Interviewer: The target is the addiction module toxin RelE from Akkermansiaceae: MSKWNIIEAAQYHRDLKKMLKKYPRETRQMLVNLVRYREALEGCDNPLLLVQFPFVHRETSGCHALTQQPLSSAAQTRLYLYCHIDEHNLHLICLGDKHSQPGDNRFCSEYVKNLKS

The starting nanobody, numbered sequentially along its chain, is: EVQLVESGGGLVQPGGSLRLSCAASGRTSGDYNMAWFRQAPGQEREFVAGINKIIDIPLYADSVRGRFTNSRDNSKNTLYLQMNSLRAEDTAVYYCAAGDALRLFLFQIKREDAYWGQGTLVTVSS

Backbone model:
Amino acid sequence: MSKWNIIEAAQYHRDLKKMLKKYPRETRQMLVNLVRYREALEGCDNPLLLVQFPFVHRETSGCHALTQQPLSSAAQTRLYLYCHIDEHNLHLICLGDKHSQPGDNRFCSEYVKNLKS
Amino acid sequence: EVQLVESGGGLVQPGGSLRLSCAASGRTSGDYNMAWFRQAPGQEREFVAGINKIIDIPLYADSVRGRFTNSRDNSKNTLYLQMNSLRAEDTAVYYCAAGDALRLFLFQIKREDAYWGQGTLVTVSS
Repeated sequence: MSKWNIIEAAQYHRDLKKMLKKYPRETRQMLVNLVRYREALEGCDNPLLLVQFPFVHRETSGCHALTQQPLSSAAQTRLYLYCHIDEHNLHLICLGDKHSQPGDNRFCSEYVKNLKS
Repeated sequence: EVQLVESGGGLVQPGGSLRLSCAASGRTSGDYNMAWFRQAPGQEREFVAGINKIIDIPLYADSVRGRFTNSRDNSKNTLYLQMNSLRAEDTAVYYCAAGDALRLFLFQIKREDAYWGQGTLVTVSS
């Protein structure tokens, strides 16, 4: 039985729908990596070690970003799925590309602050 | 609205096989993830197997991995569960569930967030 709870923000669902339309192949690859990431959490005593995966990026907002890896030579963009771990809750917060990163990181910072209140 | 009809349950000896089917109708099943849950007497309904629509990867509970195979026929809007090497502890009512396609992790489907079939009884007994 999994001890991990997945919490999906409303913004994540809106972003996911948009990216499935705009970048369907890249989005599916990233979602496969999300499944891999969640399975690694089940077997991991220290989630901080998962930043060793090539598709995991640490963000200054206190969140992690998951990407598609490997990128095909035809890929036009890299996608970032912003997530955060709070106890055994994996929050899926928002999803963007390179151009939306500053706004995505601001949104993630606010999301994490709201968890503390 | 989605309607789900399970079939294929029955009585089978230990070590035997059954194939369950779940036919979806109404709105296109292409808009939903589909999964199998089961409930034994006195127990909570538990996840068995599912297929995420977006990435088309089957997921299995540890107790059935290697014995059950989940598959989907999108042309018929039908989810299948091939159950092999059946054991007495597999005895349960098996339910089909259809949930939001954007929810990647099927084991978290809440009862109120999904459409459910009426169930099909599987009995594994000598």

Designer: Every structure and binding effect here is computed, not measured.

Interviewer: The binder's F107, in CDR3, rests against the target's R38. What does F107Y do?

Designer: Predicted binding is about the same. Y107 keeps that contact and adds hydrogen bonds to R38 and the backbone of the target's W4. They may only repay the cost of taking those polar groups out of water.

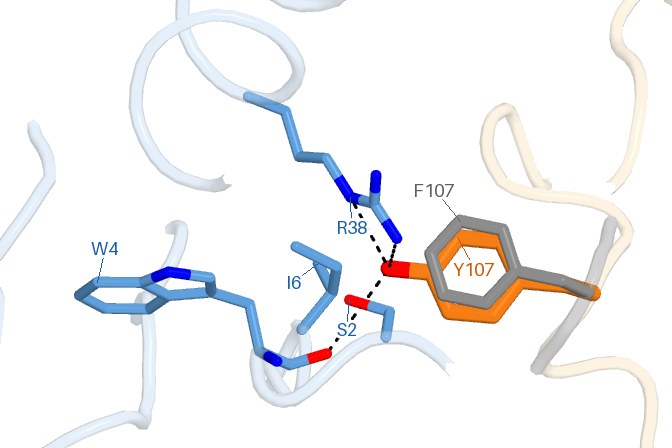
F107Y beside the target's S2, W4, I6 and R38, with the old side chain gray, the new one orange and target residues blue. Dashes in these pictures mark polar contacts in a single prediction; the discussion ignores those that don't recur across predictions.

Interviewer: And F107D, replacing that same ring beside R38 with an acid?

Designer: This mutant is predicted to bind more tightly and becomes the running best. D107 forms a salt bridge with R38, suggesting that an opposite charge suits this arginine better than either ring.

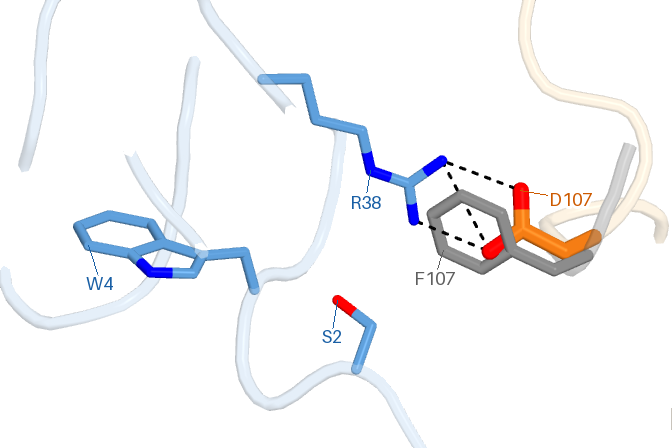
F107D with the target's S2, W4 and R38.

Interviewer: The binder's I57, in CDR2, touches the target's V32, while F105, in CDR3, nestles against I6, L34, V35 and R38. What about I57V/F105D?

Designer: It is predicted to bind far more weakly, and its placement on the target is uncertain. Putting a charge into a largely hydrophobic pocket is the likelier culprit, but the pair doesn't separate the two mutations.

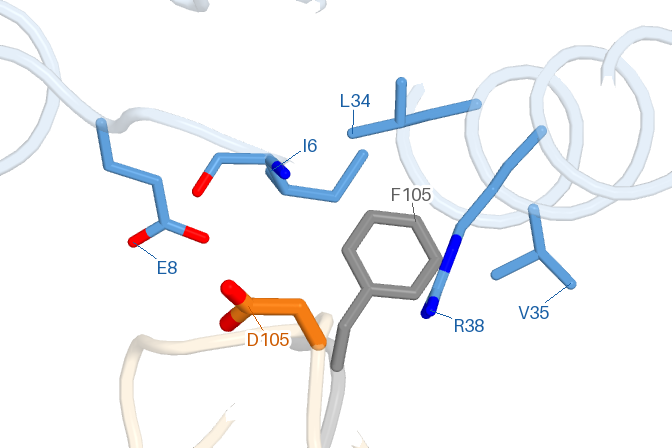
F105D with the target's I6, E8, L34, V35 and R38.

Interviewer: D100 in the binder's CDR3 has no consistent partner on the target. How does D100N fare?

Designer: Predicted binding is essentially unchanged, so the running best stands. N100 only grazes the target's H13, and the charge here seems to matter little.

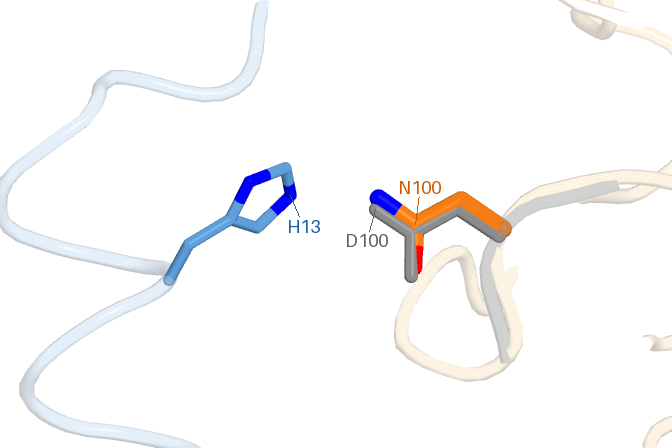
D100N near the target's H13.

Interviewer: What if F105L keeps a hydrophobic side chain against the target's I6, L34, V35 and R38?

Designer: The mutant is predicted to bind much more weakly, with no reliable binding arrangement. Hydrophobicity alone seems insufficient. Leucine is smaller and branched, and may fail to span the space between the strand carrying I6 and the helix carrying the others.

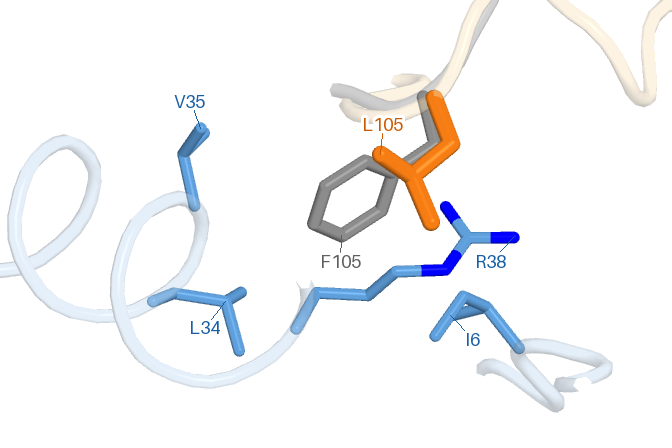
F105L with the target's I6, L34, V35 and R38.

Interviewer: F105Y keeps the ring among those same target residues and adds a hydroxyl. What happens?

Designer: This too is predicted to bind far more weakly. Y105 still touches I6, L34 and R38 and hydrogen bonds to the L34 backbone, but it loses V35, and the binder's L104 loses the target's L31. Making room for the hydroxyl probably shifts the ring and its neighbor.

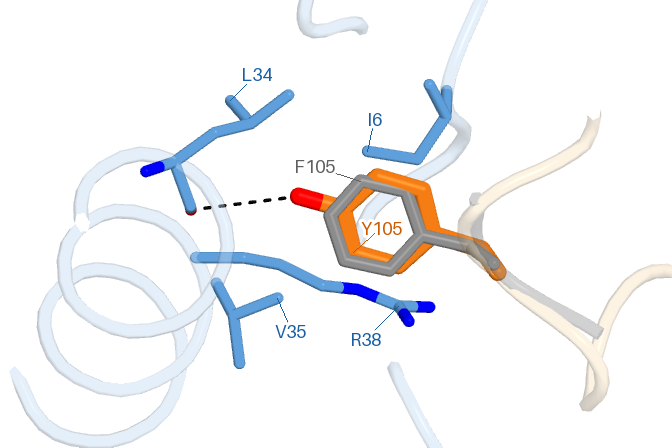
F105Y with the target's I6, L34, V35 and R38.

Interviewer: The binder's D107 pairs with R38, and its R111, also in CDR3, has no lasting hold on the target. What of D107F/R111P?

Designer: Together they are predicted to make binding much weaker. F107 lies against R38 without the salt bridge, P111 stays uninvolved, and a new bridge from the binder's R103 to the target's E8 doesn't compensate. Losing the acid fits the earlier comparison at 107, though the proline may contribute.

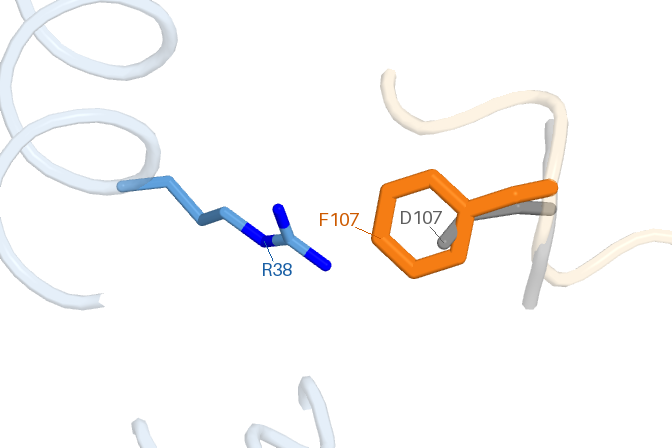
D107F beside the target's R38.

Interviewer: In the running best, CDR3's R103 only brushes the target's E8. What does R103Y give?

Designer: A design predicted to bind more weakly. Y103 leans on E8 and H13, but it lacks the positive charge. Even a loose attraction to the glutamate may be worth more than that packing.

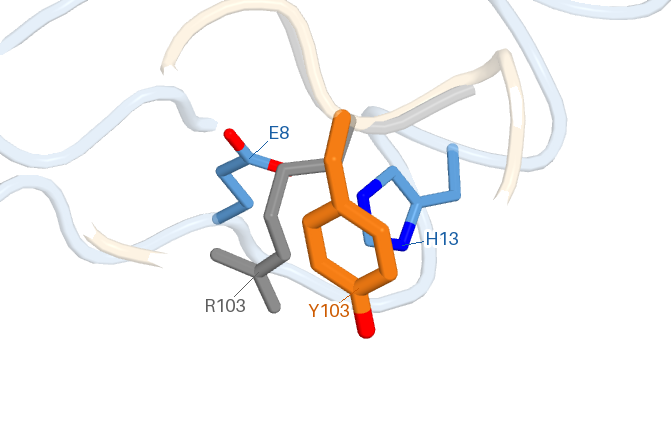
R103Y with the target's E8 and H13.

Interviewer: And R111P alone, where the binder's arginine has no regular target partner?

Designer: Predicted binding hardly moves, and the mutation isn't kept. P111 doesn't engage the target either. That points to D107F as the main cause of the pair's loss, although the combination may have deepened it.

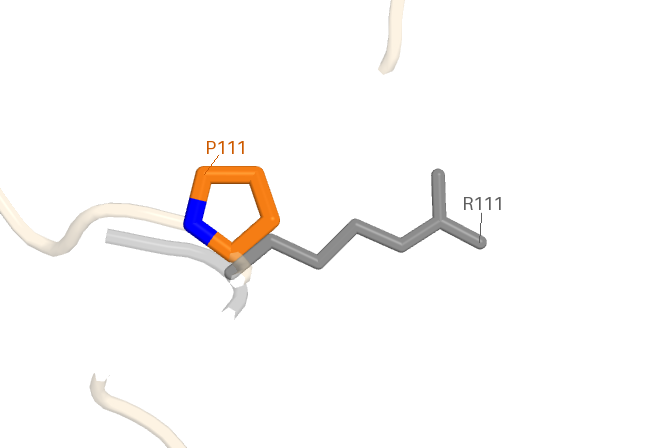
R111P, with no target residue close enough to draw.

Interviewer: The binder's L104, in CDR3, sits against L31, L34 and V35 on a target helix. How about L104Y?

Designer: It is predicted to bind far more weakly, and no dependable pose emerges. A larger, rigid ring with a polar tip plausibly can't settle on the hydrophobic patch that leucine fits.

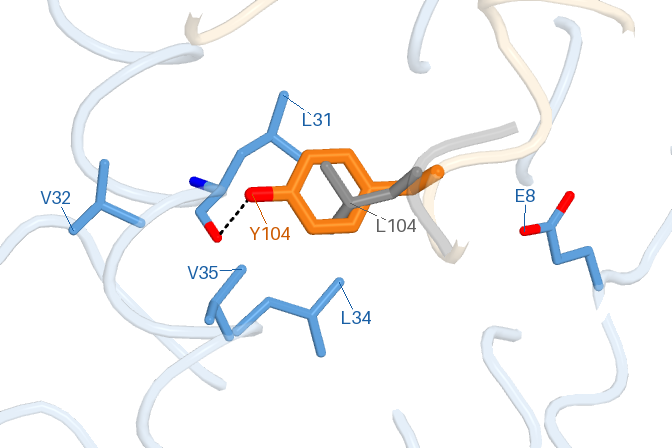
L104Y with the target's E8, L31, V32, L34 and V35.

Interviewer: Q108 in the binder's CDR3 touches the target's I6 and hydrogen bonds to its backbone. What does Q108E do?

Designer: The mutant is predicted to bind more weakly. E108 still touches I6 and makes salt bridges with the target's K3 and R38, but the backbone hydrogen bond is gone. Glutamine's amide can donate a hydrogen bond and charged glutamate cannot, which may outweigh the new ion pairs.

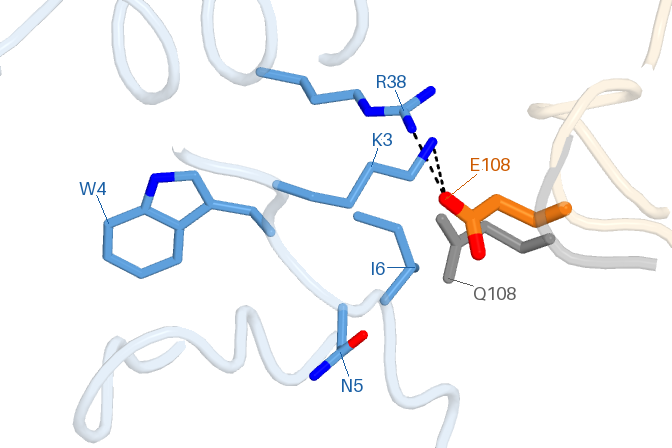
Q108E with the target's K3, W4, N5, I6 and R38.

Interviewer: The binder's L59, in CDR2, skims R38, and F105 lies against I6, L34, V35 and R38. What about L59Q/F105Y?

Designer: That pair is predicted to bind more weakly than the running best. Q59 makes no consistent contact, and Y105 again gives up V35 while hydrogen bonding to the L34 backbone. The binder's I57 also loses V32, and Q108 loses its hydrogen bond to I6. The drop is smaller than with F105Y alone, which the contacts don't explain.

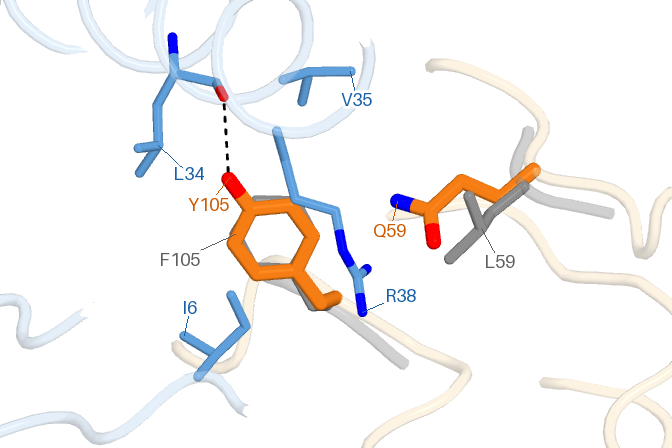
L59Q/F105Y with the target's I6, L34, V35 and R38.

Interviewer: Neither G99 nor D100 in the binder's CDR3 holds on to the target. How does G99F/D100N turn out?

Designer: It is predicted to bind more tightly, and both mutations enter the running best. Neither new residue has a stable target contact, but the binder's R103 gains a salt bridge with E8, while I57 slips off V32. D100N alone made little difference, so G99F seems to matter, perhaps only in combination. Replacing a flexible glycine might reshape or steady the loop.

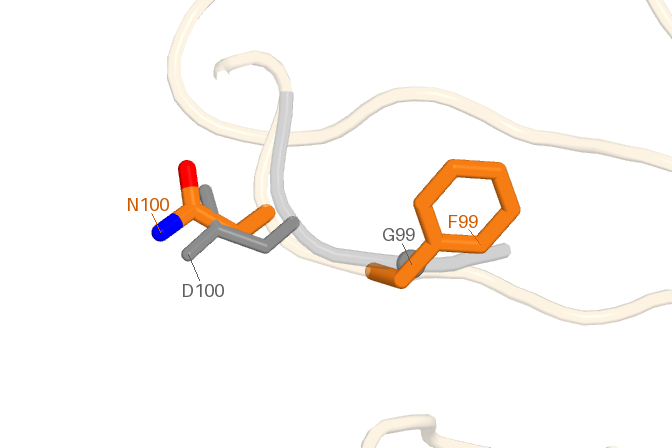
G99F/D100N, with no target residue close enough to draw.

Interviewer: F105 still meets the target's I6, L34, V35 and R38. What happens with F105M?

Designer: Methionine there is predicted to bind much more weakly. M105 reaches I6, L34 and R38 but misses V35. The binder's I57 regains V32, while Q108 loses its hydrogen bond to I6. A slim, flexible chain probably can't fill the pocket as the flat ring does.

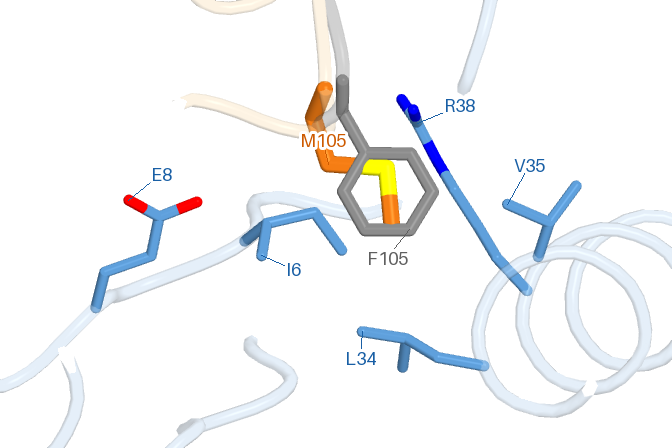
F105M with the target's I6, E8, L34, V35 and R38.

Interviewer: In CDR2, the binder's I54 touches the target's L20 and L31. What about I54L?

Designer: Predicted binding stays about level, so isoleucine remains. L54 keeps L31, loses L20 and makes a backbone hydrogen bond to the target's R28. Nearby, the binder's I55 loses R28 and its L102 picks up H13. These shifts seem to cancel, suggesting some tolerance for hydrophobic shape here.

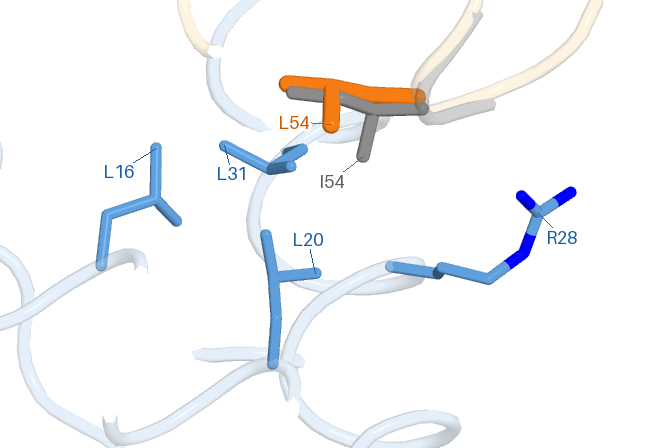
I54L with the target's L16, L20, R28 and L31.

Interviewer: And F105L, now alongside F99 and N100, replacing the ring that contacts I6, L34, V35 and R38?

Designer: Once again it is predicted to bind far more weakly, with no trustworthy placement. The gain elsewhere in CDR3 apparently doesn't reduce the need for phenylalanine.

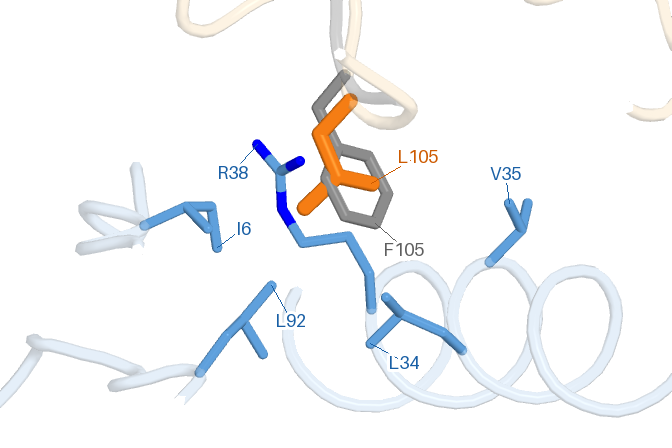
F105L with the target's I6, L34, V35, R38 and L92.

Interviewer: The binder's L106, between F105 and D107, has no persistent contact with the target. What does L106P do?

Designer: This mutant is predicted to bind more tightly and takes over as the running best. P106 has no regular target partner either, so direct contacts don't explain the gain. Proline restricts the backbone and may hold its neighbors in their binding arrangement.

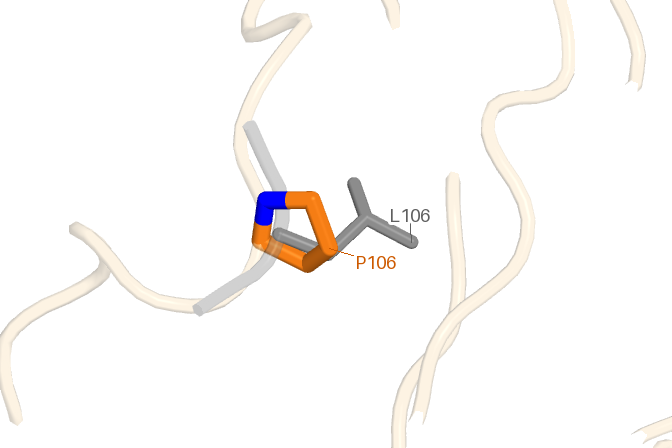
L106P, with no target residue close enough to draw.

Interviewer: Which design comes out best overall?

Designer: The one carrying G99F/D100N/L106P/F107D. It is predicted to bind far more tightly than the starting nanobody, with moderate confidence in the modelled interface. Its sequence is: EVQLVESGGGLVQPGGSLRLSCAASGRTSGDYNMAWFRQAPGQEREFVAGINKIIDIPLYADSVRGRFTNSRDNSKNTLYLQMNSLRAEDTAVYYCAAFNALRLFPDQIKREDAYWGQGTLVTVSS

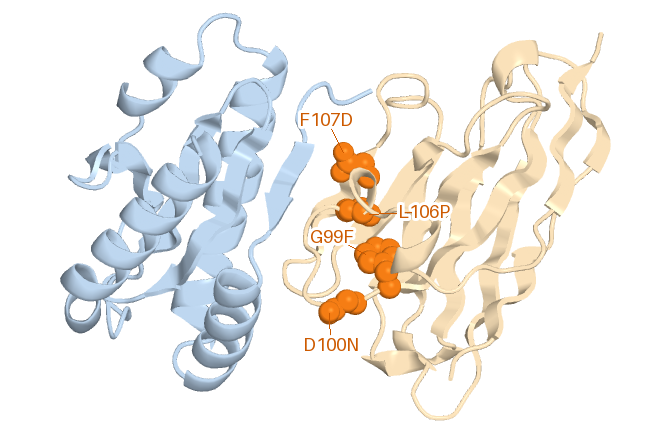
The final complex, with the target pale blue, the binder pale orange and side chains that differ from the start as orange spheres.

Interviewer: So what does this target want from a binder?

Designer: The predictions favor a closely fitted hydrophobic core. The binder's F105 sits against the target's I6, L34, V35 and R38, and its L104 against L31, L34 and V35. Around them, the binder's L102 meets L16, I54 meets L20 and hydrogen bonds through its backbone to R28, I55 covers R28, L31 and V32, and I57 now reaches V35. Aliphatic side chains appear to suit that surface, though these outer positions are little tested.

At the rim, the predictions favor specific polar partners: an acid at binder position 107 for the target's R38, arginine at 103 for E8, and glutamine at 108, which lies against N5 and I6 and hydrogen bonds to the backbone of W4 and I6. Behind the interface they favor proline at 106 and the F99/N100 pair, possibly because these shape CDR3.

They argue against replacing F105, even with leucine, methionine or tyrosine, against tyrosine at 103 or 104, and against trading Q108's backbone hydrogen bond for a charge. Extra hydrogen bonds and salt bridges don't reliably improve predicted binding, especially when they disturb a contact that already fits.